# Designing a minibinder against a YfiR family protein

Let's begin with the surface our binder covers. The target is a YfiR family protein from Alphaproteobacteria, and the site is mostly helical: a stretch of aromatic and small aliphatic side chains, accompanied by lysine and arginine, with a strand alongside. Every structure and binding effect you will meet here comes from prediction, not from measurement.

Here is the target sequence: MAGGLLALAMALTLAGTAASPAVAAETLEAAVKATFLYKFIAFVSWPDSAFPDPSSPFVLCVEGPDPFGELLDRAVAGQSAAGRPITLWRAPRFEAGSGCHLLYSRSSPGRLRGAPVLTVTDGDSAVDTGAGAVVTFVLRDDRVRFIIDAAAAQDNHLTISSKLMSLAVAVRR

And here is our starting minibinder, 74 residues long: MKNYKKKAKSDDPDDTQLEFMGDIVEDPIERVKDEEKKKEFEKILIEIYKQDVSPEEEYKNLAKLIVAVMEALN

Predicted complex (target, then binder):
């Protein structure tokens, strides 16, 4: 039956009288990014010194405006990363010593270079300085893709798997 | 379900990304507590793999499925 994907599309449209197309597109983009943030953790190694003890959580931080909302909460709920429970923090600003292991920020997260933090930003929103983030989300052909700055990862004492490197549209060395 | 999954050719970046997208949608589907919804999502994912559509359309269908599954994780 050629209707499987049509049935999914019909079910989604029947659930709502109308989200505007711009809101729906932002929801798709945000959901994919939220899932990528969670999945990235499995492909990156942090130094032992980044964690106070063997039972301390993996801390995922969202700085400033939060494009994910509850999507990210659902993605990480009850999940573990690096053998640790994931904790989600939100604040207007985080510093290198705040305890973050992954920081999503649209505000120049490269300022944390040298700290053992997987810094993630948006190419569209990382306007002025952008440089220095380990991972930058970009849109290519209406798809969420990403760029990896391998030098920034090295400076942050992070090891990124070859699998994740191969998925990037570009790797800067 | 994995018998229907298209495997990426090693050097084709579109195929590699679609394989990754399929992998990331499978994790939250497995976490859905409502077994009937879980089976429905698994069936939809299989339908996406079976269809002979462009990589762009396949990506969009996978992304829509991610949203639907995330909404069901409550």
């Amino acid at each position: 039956m050629a209707g499987g994907l049509l049935a999914l599309a019909m079910a989604l449209t029947l659930a709502g009288t109308a989200a505007s197309p711009a809101v729906a597109a932002e929801t798709l983009e945000a959901a994919v990014k939220a899932t990528f943030l969670y999945k990235f953790i499995a492909f990156v190694s942090w130094p032992d010194s980044a964690f106070p003890d063997p039972s301390s959580p993996f801390v995922l931080c969202v700085e400033g405006p939060d494009p994910f909302g509850e999507l990210l909460d659902r993605a990480v709920a009850g999940q573990s990363a690096a053998g640790r429970p994931i904790t989600l923090w939100r604040a207007p600003r985080f510093e290198a010593g705040s305890g973050c292991h992954l920081l999503y920020s649209r505000s120049s997260p490269g300022r944390l270079r040298g700290a053992p933090v997987l810094t993630v930003t948006d190419g569209d929103s990382a306007v002025d300085t952008g440089a220095g983030a380990v991972v930058t989300f970009v849109l290519r052909d209406d798809r969420v893709r990403f760029i990896i700055d391998a030098a920034a990862a090295q400076d942050n004492h992070l090891t990124i798997s070859s699998k994740l490197m191969s998925l990037a549209v570009a790797v800067r060395r | 379900m994995k018998n229907y999954k298209k495997k990426a050719k090693s050097d084709d970046p579109d195929d590699t990304q679609l394989e990754f997208m399929g992998d990331i949608v499978e994790d939250p589907i497995e976490r859905v507590k409502d077994e009937e919804k879980k089976k429905e999502f698994e069936k939809i994912l299989i339908e996406i793999y079976k269809q002979d559509v462009s990589p762009e359309e396949e990506y969009k269908n996978l992304a829509k499925l991610i949203v639907a599954v995330m909404e069901a994780l409550n």

The binder presents its first and third helices to the target. Helix 1 runs from the strand at target R143 to R145, across F36 and K39, to the backbone around A75. Helix 3 covers target L28, A31 and L71. We make each variant from the running best and carry its changes forward only if it is predicted to do better.

## The polar end of helix 1 and the face of helix 3

We start with D27K/K64Q. Binder D27, in helix 1, forms a salt bridge with target K39, while K64, in helix 3, rests against target L28. The predicted annotation is affinity-reducing. Q64 still meets L28, but K27 finds no lasting partner. Putting a positive charge beside a target lysine is the likely problem, although this pair cannot separate the two changes.

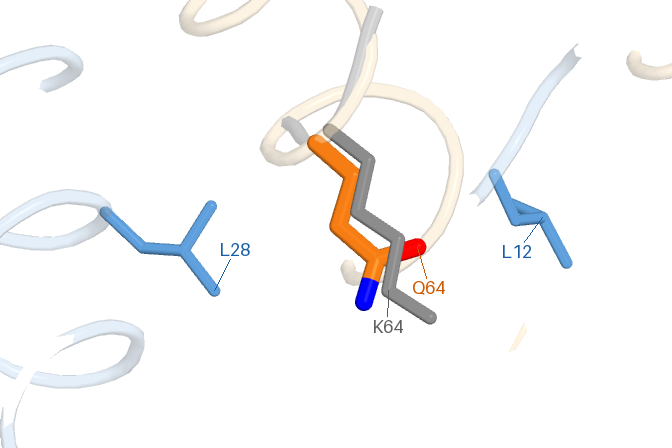
K64Q is shown near target L12 and L28, with the old side chain gray, the new one orange and target residues blue. In every panel, a dashed line is a polar contact in that particular model; a bond that most other predictions lack is treated as absent in the text.

Next is R31K. This helix 1 arginine hydrogen-bonds to the backbone of target R74, A75 and A77, and leans on Q79. In the prediction, the variant behaves as a compromised binder. Lysine keeps the charge and the Q79 contact but loses the hydrogen bonds. They may matter in this particular design, though that need not make them a general requirement.

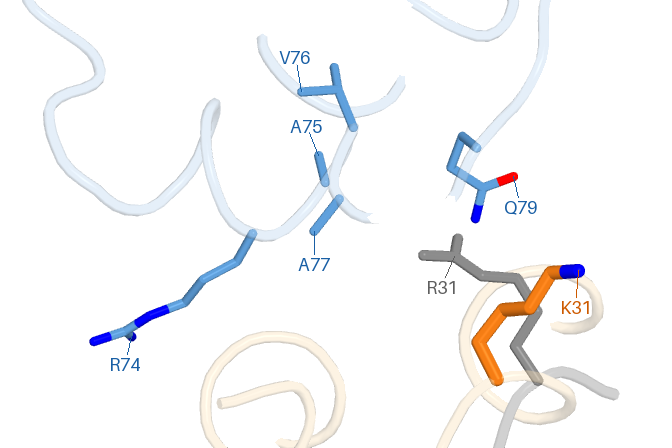
R31K is shown with target R74, A75, V76, A77 and Q79.

Now take M70L, in helix 3, where methionine lies against target T35, L71 and A75. The computed effect is favorable, and this becomes the running best. Leucine keeps L71 and A75 and trades T35 for A31. Its shorter, branched side chain plausibly fits this nonpolar patch with less flexibility to give up.

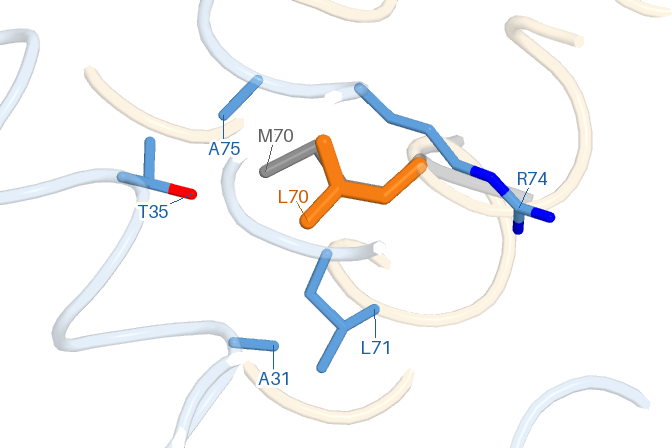
M70L is shown among target A31, T35, L71, R74 and A75.

L70R/N74D changes that same leucine, along with the binder's last residue, which only grazes target R74. The predicted interface is likely far worse than that of the running best. The binder cannot be placed reliably, so we have no new contacts to read. A charge forced into a nonpolar patch is a reasonable suspect, but N74D may contribute.

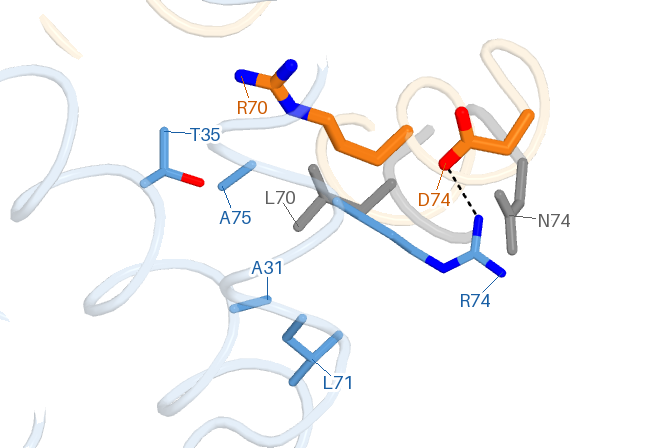
L70R/N74D is shown with target A31, T35, L71, R74 and A75.

## Along helix 1, from the target's strand to its helices

Consider Q17I/Q51Y/V67S. Binder Q17, in helix 1, hydrogen-bonds to the backbone of target V144 and touches R145. Q51 sits in a loop with no regular target partner, and V67, in helix 3, meets target T27 and L28. The predicted annotation is affinity-enhancing, and all three changes carry forward.

I17 now lies against target F36, R145 and L167, while Y51 stays clear and S67 makes only glancing contact. Elsewhere, the backbone of binder P13 gains a hydrogen bond to target R145, binder L73 settles against target R74, and binder D14 loses its salt bridge to target R143. Nonpolar packing at position 17 is an appealing explanation, but the credit belongs to the group.

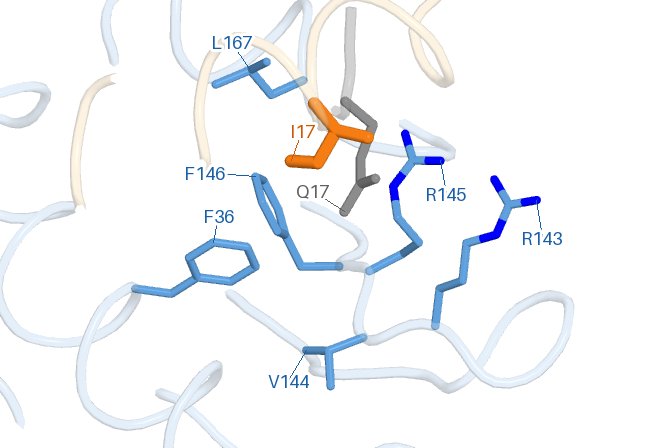
Q17I is shown with target F36, L167 and the strand from R143 to F146.

I17Q/K64Y replaces that isoleucine and the lysine resting on target L28. As modelled, it behaves as a severely compromised binder. Q17 hydrogen-bonds to target V144 and R145, the bridge from binder D14 to target R143 returns, and Y64 stays on L28. Those polar gains apparently cannot replace packing on target F36 and L167, although the tyrosine may carry its own cost.

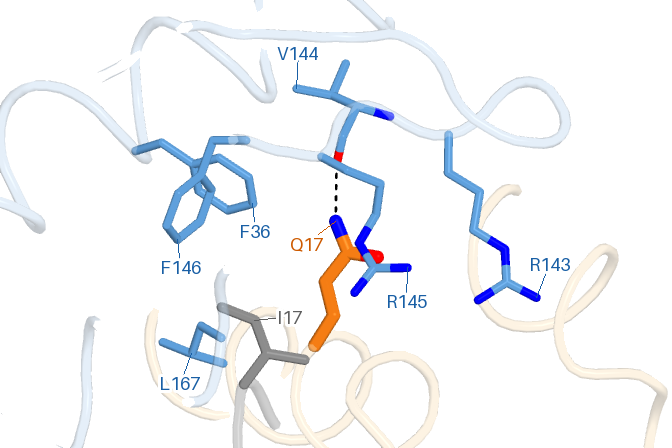
I17Q is shown with target F36, R143, V144, R145, F146 and L167.

Now we take D27K alone, changing the aspartate paired with target K39. The computed effect is unfavorable. K27 again has no stable contact; binder P13 also loses its hydrogen bond, while D14 regains target R143. This time the penalty belongs to one change, probably because an attraction has become a repulsion.

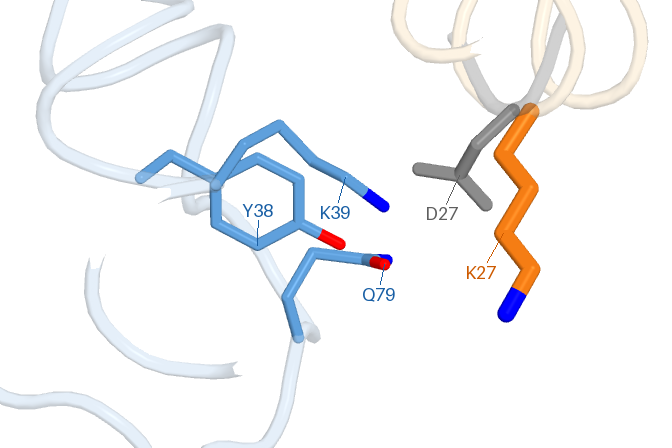
D27K is shown near target Y38, K39 and Q79.

P13K/M21Y/R31Q spans helix 1. The P13 backbone bonds to target R145, M21 sits against target V32 and F36, and R31 holds the target backbone around A75. The predicted interface is likely much poorer than that of the running best. No dependable bound arrangement emerges. Tyrosine might crowd the surface at F36, but we cannot assign the blame.

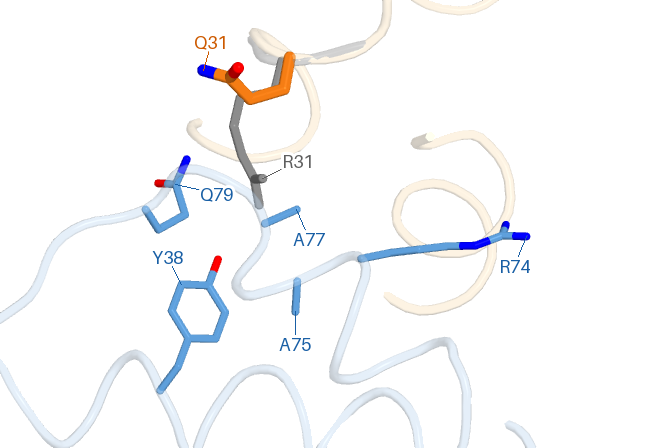
R31Q is shown with target Y38, R74, A75, A77 and Q79, with the variant laid onto the earlier design's pose.

In P13D/K64R/A72G, we change the proline bonded to target R145, the lysine on target L28, and a helix 3 alanine that brushes target R74. The predicted annotation is affinity-neutral, so the running best stays. D13 only skims target R145 and S166, R64 keeps L28, and G72 has no persistent contact. Binder I17 loses target F36 while D14 regains target R143, so losses and gains may roughly cancel.

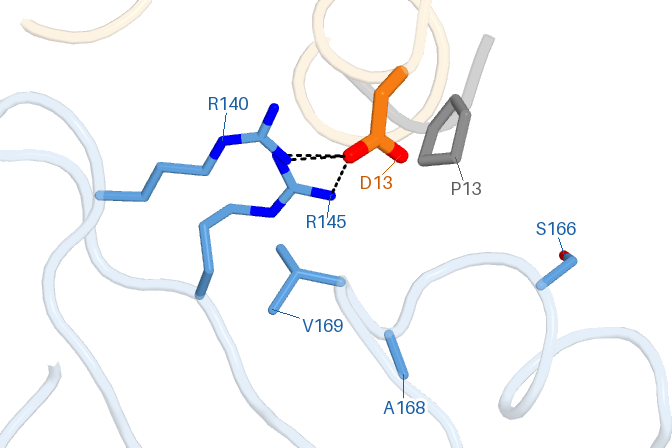
P13D is shown with target R140, R145, S166, A168 and V169.

## Around target A75 and the rim of the site

R31K/L70M changes two binder residues that converge on target A75, one through hydrogen bonding and one through packing. The variant is predicted to behave as a badly compromised binder. K31 retains only target Q79, and M70 only A75. That agrees with our earlier single changes, where arginine outperforms lysine and leucine outperforms methionine.

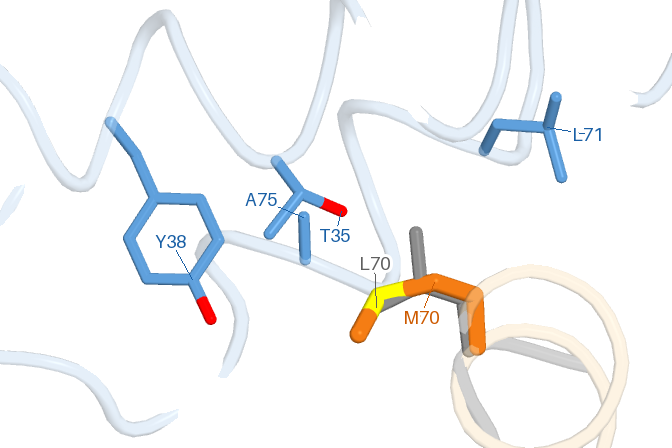
L70M is shown with target T35, Y38, L71 and A75, with the old binder laid onto the new pose.

T16L/P28L involves two lightly engaged helix 1 residues: T16 brushes target S166 and L167, and P28 brushes target Y38. The computed effect is favorable, and we keep both changes. L16 rests on target S166, while the binder's new L28 just reaches target T35. Binder F20 adds target K39 and F40, and I66 adds target T35, although M21 loses target V32. Leucine suits a helix better than threonine or proline does, so the pair may help seat the whole helix.

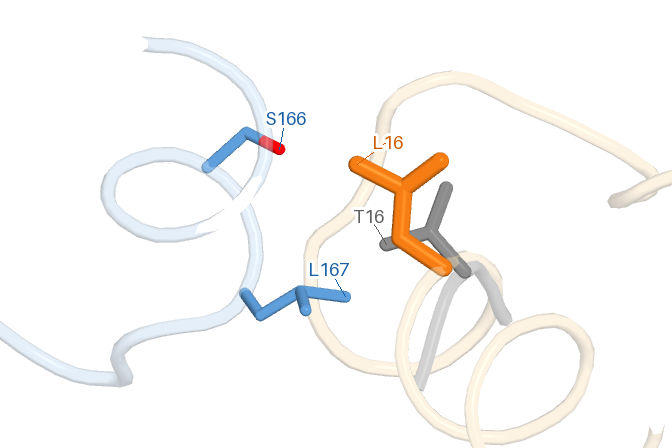
T16L is shown beside target S166 and L167.

Next comes E71L, at a helix 3 glutamate that forms a salt bridge with target R74. The predicted interface is likely equal to that of the running best, so glutamate stays. The new leucine meets the target's own L71, and the binder backbone at positions 71 and 73 hydrogen-bonds to R74. These gains may offset the lost bridge and binder F20's lost contact with target F40.

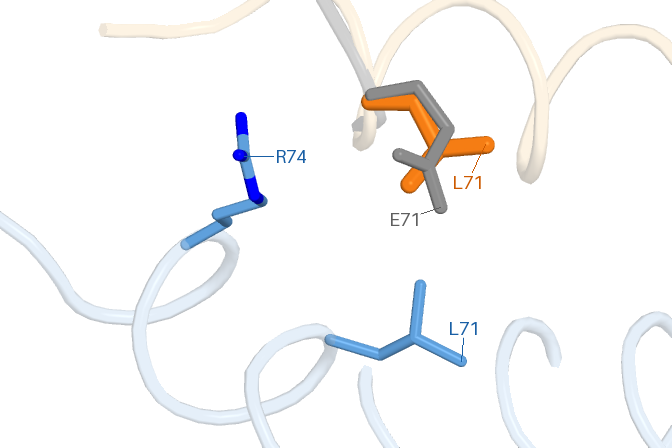
Binder E71L is shown with target L71 and R74.

R31E reverses the charge of the arginine, which now bonds to the backbone of target R74 and A75 and touches Q79. The predicted annotation is affinity-neutral, and we retain arginine. E31 hardly reaches Q79, and binder I66 loses target T35. The contacts do not explain why glutamate is tolerated here when lysine is costly in an earlier design. We therefore cannot call those hydrogen bonds essential.

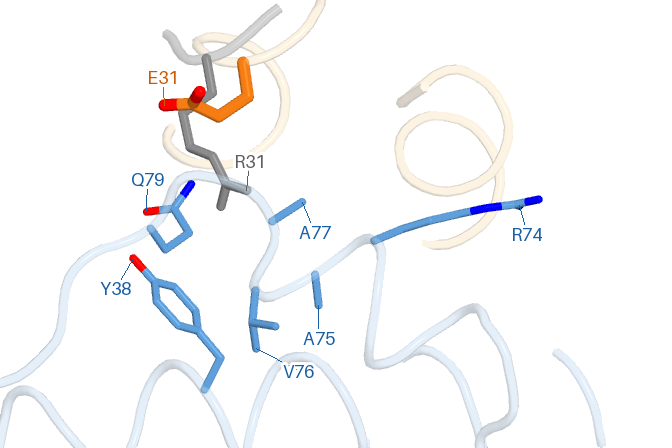
R31E is shown with target Y38, R74, A75, V76, A77 and Q79.

## The aromatic patch and the ends of helix 3

Now look at L16M/F20M. Binder L16 lies on target S166, and F20 nestles among target F36, K39, F40, F43 and L167. In the prediction, this behaves as a binder equivalent to the running best, and we keep neither change. M16 retains S166, and M20 retains F36, K39 and L167. Some contacts at binder P13, R31 and I66 lapse, but the methionines seem to preserve enough nonpolar coverage.

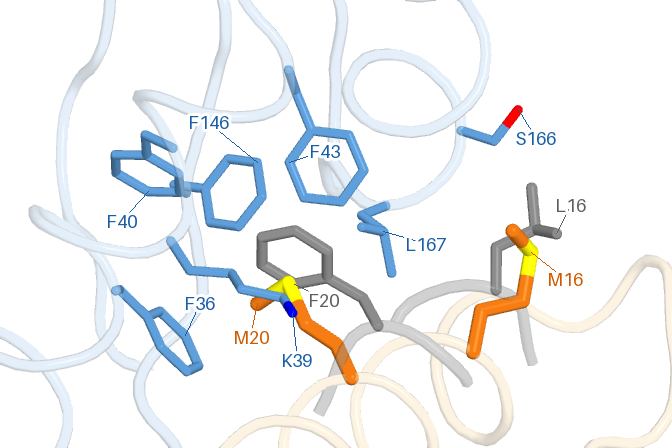
L16M/F20M is shown with target F36, K39, F40, F43, F146, S166 and L167.

E56Q/L70Y/N74H takes us to helix 3 and the tail. E56 grazes target R143, L70 sits among target A31, T35, L71, R74 and A75, and N74 has no regular partner. The computed effect is unfavorable. Y70 keeps most of the packing and adds hydrogen bonds to T35 and, through its backbone, R74; Q56 and H74 make only faint contact. However, binder F20 loses target K39 and F40, and I66 loses target A31. The larger ring may shift the binder, though the change is not isolated.

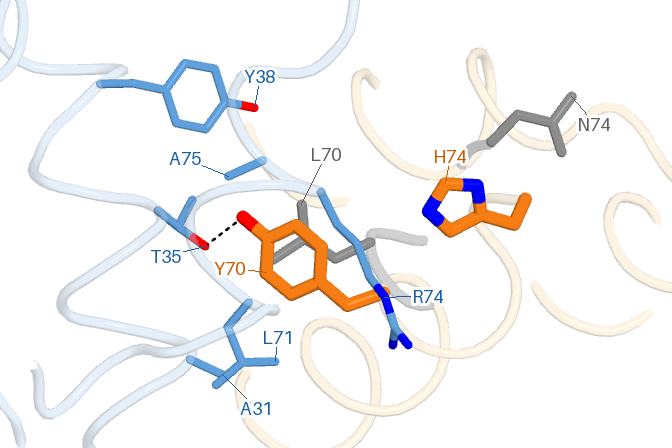
L70Y/N74H is shown with target A31, T35, Y38, L71, R74 and A75.

What about F20M alone, replacing the ring that meets target F36, F40 and F43? The predicted interface is likely on a par with that of the running best, so phenylalanine stays. Methionine again covers target F36, K39 and L167. Binder L16 picks up L167, while R31 loses its bond to target R74. Hydrophobic bulk appears to matter more here than aromaticity.

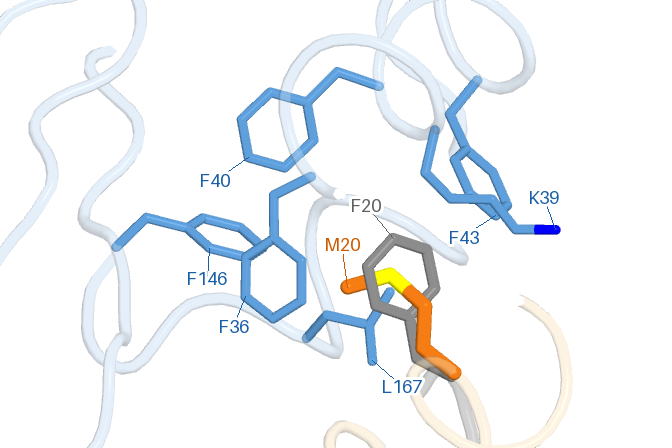
F20M is shown with target F36, K39, F40, F43, F146 and L167.

A72Y changes a helix 3 alanine that now has no consistent contact with the target. The predicted annotation is affinity-neutral, and the change is not kept. Tyrosine finds no partner either, presumably because this position lies outside the interface.

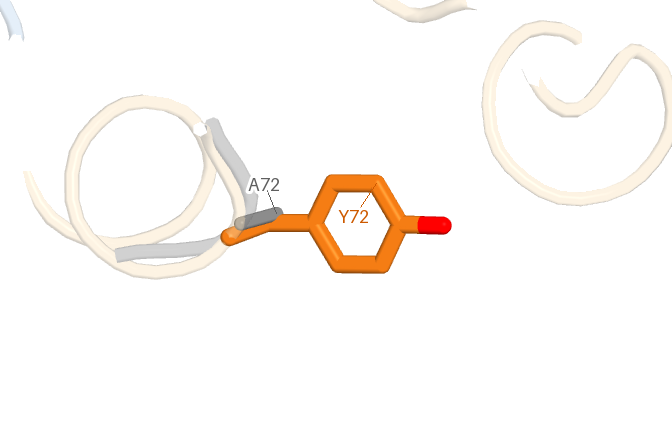
A72Y is shown with no target residue close enough to be drawn.

In D14E/F20K/Y59R, binder D14 starts out paired with target R145, and F20 occupies the aromatic patch. Y59, in helix 3, leans on target R143 and hydrogen-bonds to the V144 backbone. As modelled, the variant behaves as a greatly compromised binder, with no trustworthy placement on the target. Burying lysine among phenylalanines could be costly, but so could losing the tyrosine or bringing arginine toward a basic strand.

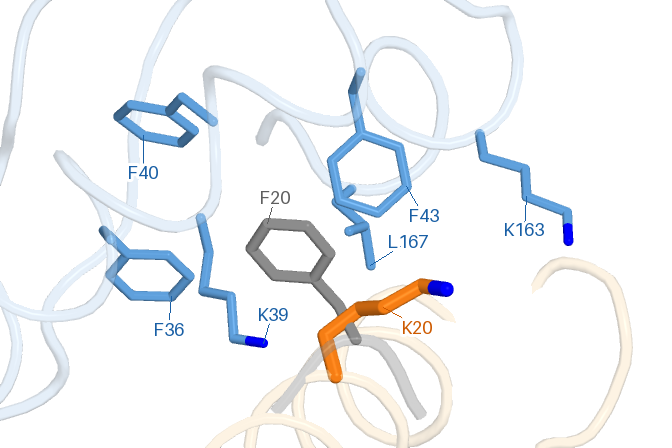
F20K is shown with target F36, K39, F40, F43, K163 and L167.

## The whole interface

The overall best design carries T16L/Q17I/P28L/Q51Y/V67S/M70L. It is predicted to bind far better than the start, and its interface is modelled with confidence.

Here is its sequence: MKNYKKKAKSDDPDDLILEFMGDIVEDLIERVKDEEKKKEFEKILIEIYKYDVSPEEEYKNLAKLISAVLEALN

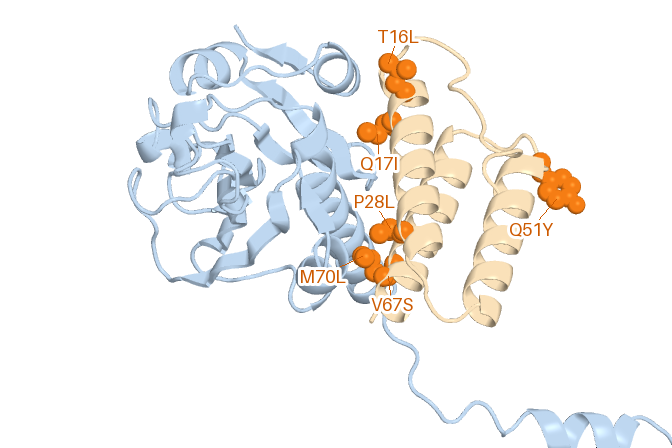
The final complex is shown with the target pale blue, the binder pale orange and the side chains that differ from the start as orange spheres.

So what does this target want? The predictions favor nonpolar coverage of two patches. Around target F36, that comes from binder I17, F20, M21 and I24, with methionine serving about as well at position 20. Around target A31 and A75, it comes from binder I66 and L70, where leucine over methionine is the clearest single gain. Isoleucine at 17 and the leucines at 16 and 28 are favored too, though only as members of groups.

Among the binder's polar positions, the predictions favor aspartate over lysine at 27, facing target K39. P13, D14 and Y59 engage the target's strand, but their separate contributions are untested. Position 31 takes arginine or glutamate, 71 takes glutamate or leucine, and 72 is permissive.

Finally, the predictions argue against lysine at binder positions 27 and 31. On the less direct evidence of combined changes, they also discourage a positive charge at 20 or 70 and a bulky ring at 70. Extra hydrogen bonds do not rescue the variants that lose packing and fall behind, so fit the nonpolar patches first, then match the charge at target K39.